User: The target is a DUF2835 domain-containing protein from Alteromonadaceae.

Target sequence: MLSSYFFTLDVSYTECQSLYSGSFFDVVLVAENGTRVQVPINLLKQHINSRGIYGRFRLLTDQNHKAIAFERLR

Starting nanobody, numbered sequentially along the chain: QVQLQESGGGLVQPGGSLRLSCAASGFTFSRYNMSWVRQAPGEGREWVSYISHNGGRTYYADSVKGRFTIARDNVKNTLYLLMDSLKSDDTAVYYCARGTLVLTRGRPTIVFDVWGQGTQVTVSS

The predicted pose of the binder on its target:
């Protein structure tokens, strides 16, 4: 059984650089419904570009809250 | 049960040394950045030092730079604070704390979401 969580992110490129320099393994994301979800930080790094991380994203998780997919919707 | 337990505190003379330990259990220690924070009598908590999950980055408050060394052992799930050249101003309860990166809409923040019970360090002549 998959669960869906939605995130609106607007993280500047400068702030994304701190994610790399901070040497974090995981990050806690706060979904649009307020739910806190912990994911490997590498899922965010896949979406970094010259603007940073910008857009609306969907996280799919399994019944054990393991991330299956993290994809930009728009 | 996520737990942190400090040990190694005690009474020491000025100029002396101590090594504090913090045993972690109930979570994957090697995934988390860790911090030492201290609280002197009648004062608020003061951040002391911070270490990344793999030990690759360390940071210190100006008040302890050059005297304190933070370290971790991810095999033993233990955080350390090596304190040298201790002064009376270092007298405090020392806590270890687990750091978590939280990302809301835009700004990443570090939150300390798990704390130990603390270990007393007393520096007196």
């Amino acid at each position: 059984m998959l669960s869906s969580y939605f995130f609106t992110l607007d993280v500047s490129y400068t702030e994304c650089q701190s994610l790399y320099s901070g040497s974090f393994f995981d990050v806690v994301l706060v979904a649009e419904n307020g739910t806190r979800v912990q994911v490997p930080i590498n899922l965010l790094k896949q979406h970094i570009n010259s603007r940073g991380i910008y857009g609306r994203f969907r996280l799919l998780t399994d019944q054990n809250h393991k991330a299956i997919a993290f994809e930009r919707l728009r | 049960q996520v737990q942190l337990q400090e040990s190694g505190g005690g009474l020491v003379q000025p100029g002396g040394s101590l090594r504090l330990s913090c045993a972690a259990s109930g979570f994957t220690f090697s995934r988390y950045n860790m911090s030492w924070v201290r609280q002197a009598p009648g004062e608020g908590r003061e951040w002391v030092s911070y270490i990344s999950h793999n030990g690759g980055r360390t940071y210190y408050a100006d008040s302890v730079k050059g005297r304190f060394t933070i370290a971790r052992d991810n095999v033993k799930n233990t955080l350390y604070l090596l304190m040298d050249s201790l002064k009376s101003d270092d007298t405090a309860v020392y806590y270890c704390a687990r750091g978590t990166l939280v990302l809301t809409r835009g700004r990443p923040t570090i939150v300390f979401d798990v704390w130990g019970q603390g270990t007393q360090v007393t520096v007196s002549s």

All structures and binding outcomes here are computed predictions, not measurements.

Consider p.Tyr32Phe + p.Arg105Glu in the binder. Does it raise, lower, or preserve binding to the target?

Model: It lowers predicted binding, so the starting design remains the running best. Binder Tyr32 in CDR1 hydrogen-bonds to target Gln38, and Arg105 in CDR3 pairs its backbone with that of target Asp10. The mutant cannot be placed reliably. Losing the tyrosine hydroxyl or bringing a negative charge near Asp10 could each be responsible.

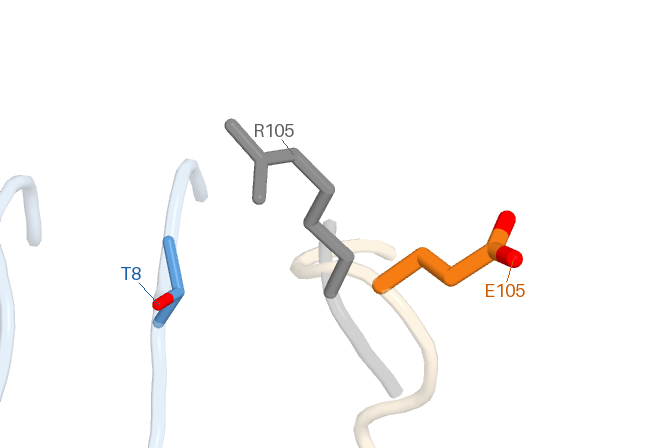
Binder p.Arg105Glu near target Thr8, with the old side chain gray, the new one orange and the target residue blue. Throughout, dashed lines are the polar contacts of just the one model drawn; the discussion ignores those that don't recur across predictions.

User: Would p.Arg105Ser hurt the binder's grip on the target?

Model: No, binding is expected to hold steady. The backbone hydrogen bond to target Asp10 fades to a marginal contact, while binder Val102 gains contact with target Val28. The arginine side chain seems dispensable, but the running best is unchanged.

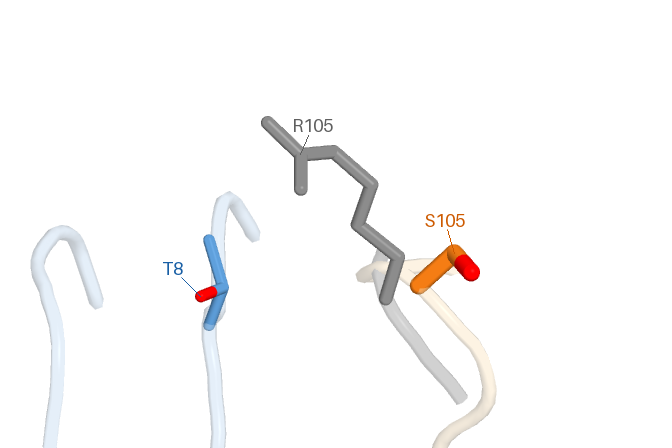
Binder p.Arg105Ser beside target Thr8.

User: In what direction, if any, would p.Gly106Arg move binding?

Model: Upward, by prediction. Gly106 in CDR3 only grazes target Asp10, Val11 and Glu15, whereas arginine forms a salt bridge with Asp10. Binder Leu103 also gains contact with target Leu9, and binder Arg107 with Glu15. A positive side chain plausibly suits this acidic patch. This mutant becomes the running best.

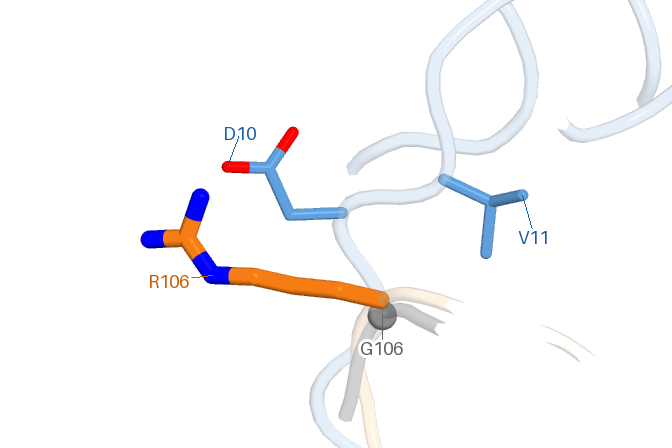
Binder p.Gly106Arg with target Asp10 and Val11.

User: Does p.Leu103His improve binding, or is it a liability?

Model: It's a severe predicted liability and is dropped. Leu103 in CDR3 nestles among target Leu9, Val11, Leu29 and Leu44, while its backbone hydrogen-bonds to those of Val28 and Val30. With histidine, no dependable binding mode emerges. A polar ring probably suits this hydrophobic patch poorly.

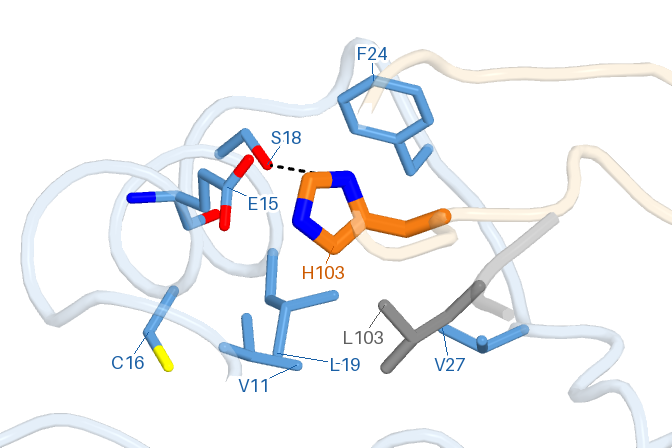
Binder p.Leu103His with target residues including Val11, Leu19 and Val27.

User: Quick question: does p.Leu101Asn make the binder bind better?

Model: No, it is predicted to bind far worse, so leucine stays. Leu101 in CDR3 lies against target Phe24 and Val27 and pairs its backbone with Val28. The mutant's placement is uncertain. Asparagine is close to leucine in size, but its amide is likely a poor partner for those nonpolar side chains.

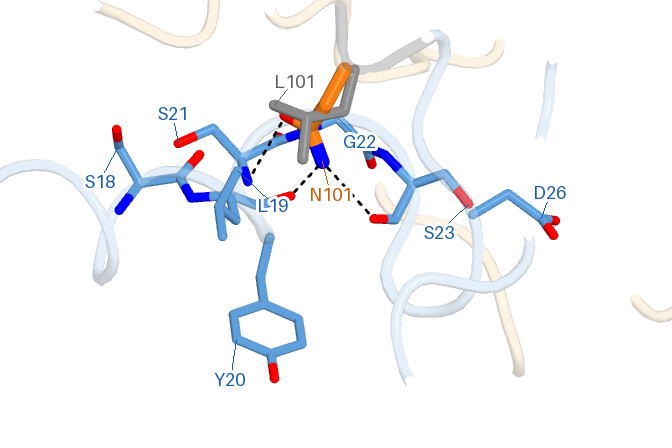
Binder p.Leu101Asn with target residues including Ser18, Leu19 and Asp26.

User: Consider p.Leu101Tyr + p.Leu103Trp. Does it raise, lower, or preserve binding?

Model: It lowers predicted binding sharply, and both leucines stay. They sit where CDR3 pairs with the target strand carrying Val28 and Val30, and the mutant finds no convincing fit. Bulky rings might hold the backbones apart, though the effects of the two mutations cannot be separated.

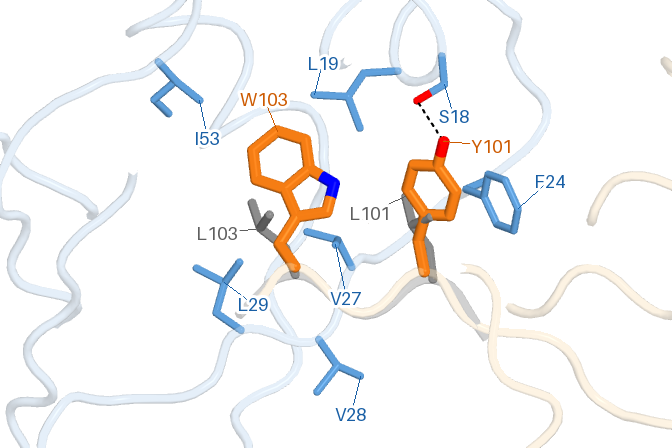
Binder p.Leu101Tyr + p.Leu103Trp with target residues including Phe24, Val27 and Leu29.

User: Would p.Arg31Ser + p.Leu101Trp hurt the binder's grip?

Model: Yes, modelled binding weakens greatly, and the pair is dropped. Arg31 in CDR1 rests against target Phe25 and forms a salt bridge with Asp26, while binder Leu101 meets target Phe24 and Val27. The mutant complex is too uncertain to read. Serine cannot keep the charge pair and tryptophan may crowd the leucine's site, so either could contribute.

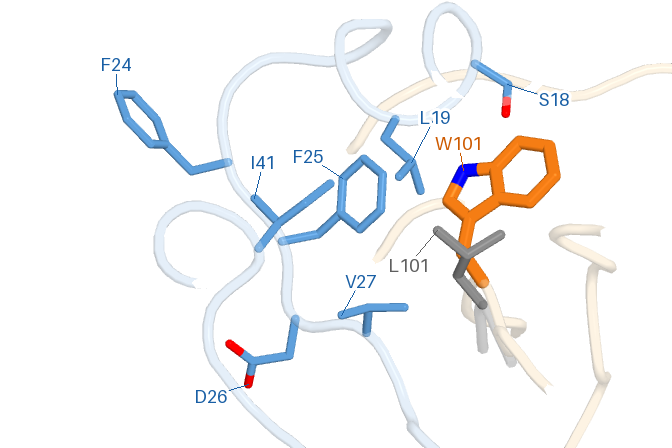
Binder p.Leu101Trp with target residues including Phe24, Val27 and Ile41.

User: Which way, if any, would p.Leu103Arg move binding?

Model: Steeply downward in the prediction, leaving the running best as it is. No trustworthy arrangement replaces the leucine's contacts with target Leu9, Val11, Leu29 and Leu44. Burying a charge among these side chains would probably be costly.

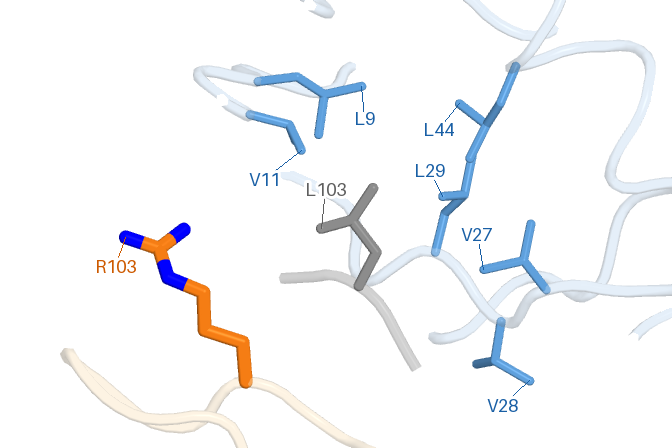
Binder p.Leu103Arg laid onto the earlier design's pose, with target residues including Leu9, Val11, Leu29 and Leu44.

User: Does p.Leu103Phe improve binding, or is it a liability?

Model: It's a major predicted liability and is not kept. Phenylalanine is hydrophobic, yet this mutant also lacks a reliable placement. Together with histidine and arginine, it suggests that the patch around target Leu9, Val11 and Leu29 selects for leucine's size and branched shape as well as its greasiness.

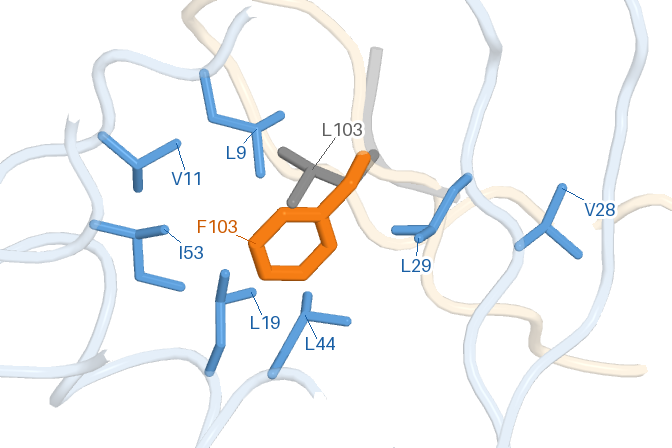
Binder p.Leu103Phe with target residues including Leu9, Val11, Leu29 and Leu44.

User: Does p.Asn33Pro + p.Arg107Tyr make the binder bind better?

Model: Yes, predicted binding goes up, and both mutations join the running best. Pro33 in CDR1 contacts target Phe24, as asparagine does. Tyr107 in CDR3 stays against target Glu15 but gives up arginine's salt bridge to it. Binder Ser52 gains contact with target Ser23, while binder Tyr32 loses its hydrogen bond to target Gln38. These contacts do not clearly explain the gain. Proline may stiffen the loop or better suit the aromatic ring, but neither mutation can be credited alone.

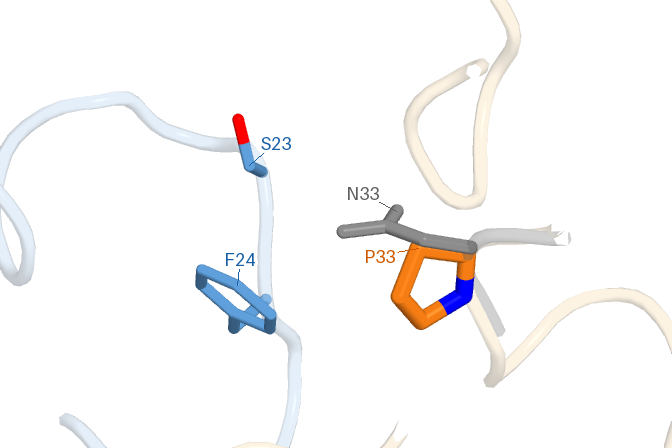
Binder p.Asn33Pro with target Ser23 and Phe24.

User: Consider p.Leu103Asn + p.Tyr107Arg. Does it raise, lower, or preserve binding?

Model: It lowers computed binding greatly, and neither mutation is kept. In the running best, Leu103 meets target Leu9, Val11 and Leu29, and binder Tyr107 meets target Glu15; the mutant has no well-defined position. Since earlier designs tolerate Arg107, the polar replacement for Leu103 is the likelier cause.

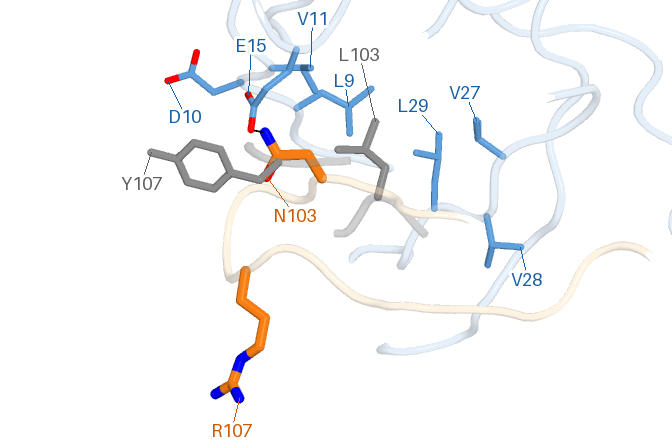
Binder p.Leu103Asn + p.Tyr107Arg with target residues including Leu9, Val11, Glu15 and Leu29.

User: Would p.Arg31Met + p.Ile110Arg hurt the binder's grip?

Model: Yes, it is expected to weaken binding, so the running best stands. Methionine keeps the contact with target Phe25 but loses the salt bridge to Asp26. Arg110 in CDR3 still reaches target Phe24, with a charged side chain replacing a nonpolar one. Binder Ser52 and Thr100 also lose their packing against target Ser23 and Val28, respectively. Either mutation could account for the decline.

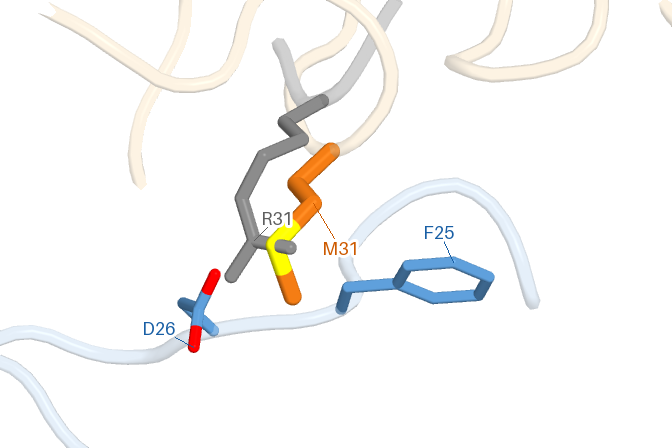
Binder p.Arg31Met with target Phe25 and Asp26.

User: In what direction, if any, would p.Gly99Leu move binding?

Model: Strongly upward in the prediction, making this the running best. Gly99 in CDR3 has no consistent target contact, while leucine reaches target Phe24, which binder Pro33, Leu101 and Ile110 also touch. The hydrogen bond from binder Tyr32 to target Gln38 returns, although binder Ser52 loses contact with target Ser23. Leucine probably fills a gap in the hydrophobic wall around the ring.

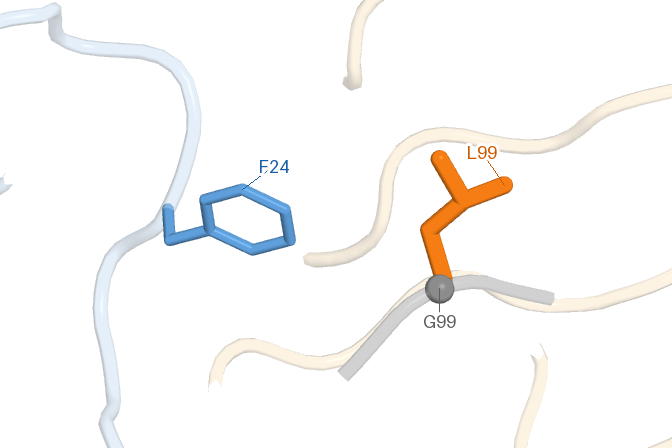
Binder p.Gly99Leu with target Phe24.

User: Does p.Thr100Tyr improve binding, or is it a liability?

Model: It's a large predicted liability, so threonine stays. Thr100 in CDR3 now only brushes target Phe24 and Val28, whereas tyrosine lies against Val28. Binder Tyr50 gains a hydrogen bond to the backbone of target Ser23, binder Leu101 reaches target Ser18, and binder Arg105 loses contact with target Thr8. The contacts alone don't explain such a drop, though they hint that the large ring shifts how the binder sits.

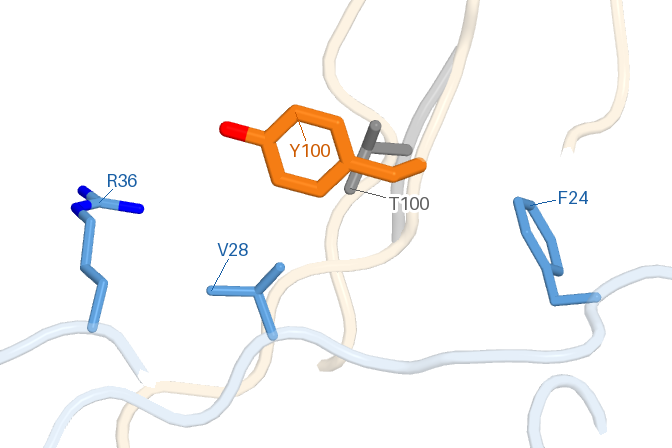
Binder p.Thr100Tyr with target Phe24, Val28 and Arg36.

User: Quick question: does p.Thr100Val make the binder bind better?

Model: No, predicted binding stays about the same, and the mutation is not carried forward. Valine makes firmer contact with target Val28 while closely matching threonine's shape. Set beside tyrosine, this suggests that compactness matters more here than the hydroxyl does.

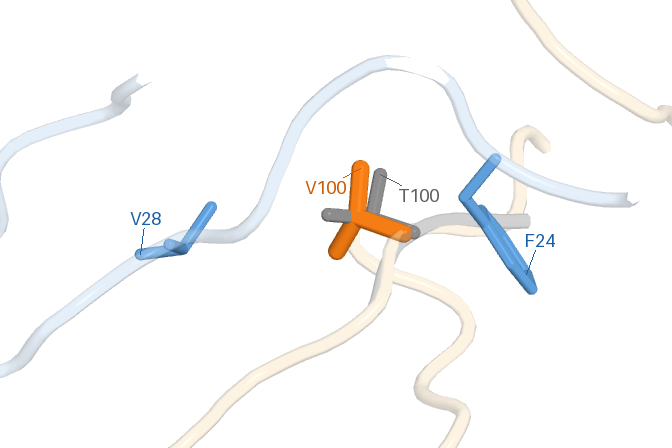
Binder p.Thr100Val with target Phe24 and Val28.

User: Consider p.His53Arg + p.Leu101Asn. Does it raise, lower, or preserve binding?

Model: It lowers modelled binding by a wide margin and is dropped. In CDR2, arginine trades histidine's contact with target Phe25 for contacts with Ser23 and Phe24 and hydrogen bonds to the backbone of Gly22 and Ser23. Binder Asn101 keeps leucine's target neighbours, Phe24 and Val27, and the backbone pairing with Val28. Because p.Leu101Asn alone also fares very poorly, it is the likelier cause: touching a hydrophobic surface need not mean suiting it.

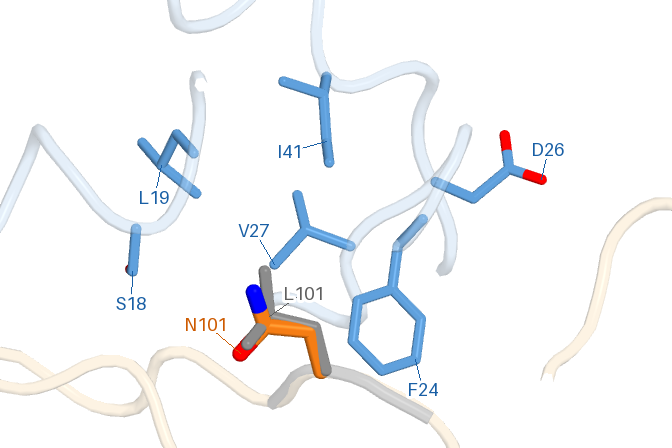
Binder p.Leu101Asn with target residues including Phe24, Val27 and Ile41.

User: Would p.Ser30Asn hurt the binder's grip?

Model: No, binding is predicted to hold steady. Ser30 in CDR1 only skims target Phe25, and asparagine makes no lasting contact. This peripheral position appears to contribute little with either residue, and serine stays.

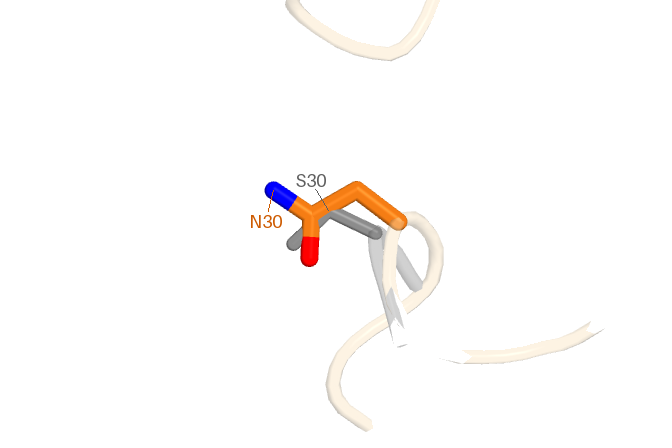
Binder p.Ser30Asn, with no target residue close enough to be drawn.

User: Which design is best overall?

Model: The one carrying p.Asn33Pro + p.Gly99Leu + p.Gly106Arg + p.Arg107Tyr. It is predicted to bind far better than the start, with a confidently modelled interface.

Its sequence: QVQLQESGGGLVQPGGSLRLSCAASGFTFSRYPMSWVRQAPGEGREWVSYISHNGGRTYYADSVKGRFTIARDNVKNTLYLLMDSLKSDDTAVYYCARLTLVLTRRYPTIVFDVWGQGTQVTVSS

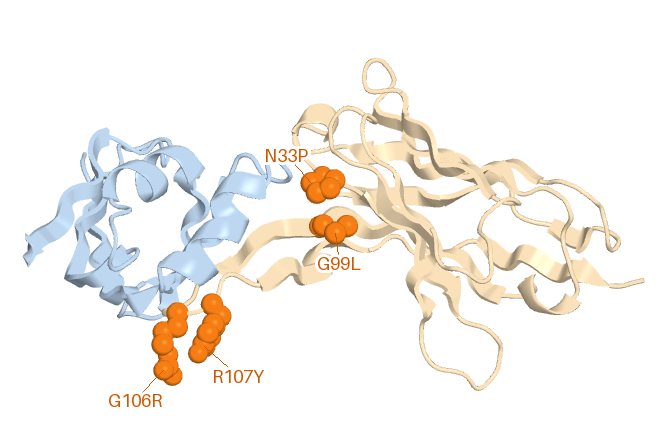
The whole final complex, with the target pale blue, the binder pale orange and the side chains that differ from the start as orange spheres.

User: What does this target want from a binder?

Model: The predictions favor a CDR3 that pairs its backbone with the target's strands at Val28, Val30 and Asp10, anchored by leucines. Binder Leu101 covers target Phe24 and Val27, and binder Leu103 fits against target Leu9, Val11 and Leu29. They also favor surrounding target Phe24 with nonpolar side chains, with binder Leu99 joining Pro33 and Ile110.

Around that core, they favor binder Arg31 opposite target Asp26, Tyr32 within hydrogen-bonding reach of target Gln38, and Arg106 beside target Asp10, although the final model shows that last pair in contact without a salt bridge. Binder position 100 does best with a compact residue such as threonine or valine, while position 30 tolerates asparagine and 105 tolerates serine.

The predictions argue against polar, charged or aromatic replacements for binder Leu103, asparagine at 101 and tyrosine at 100. Aromatics at 101, loss of Arg31 and arginine at 110 also look unfavorable, but that evidence comes only from paired mutations.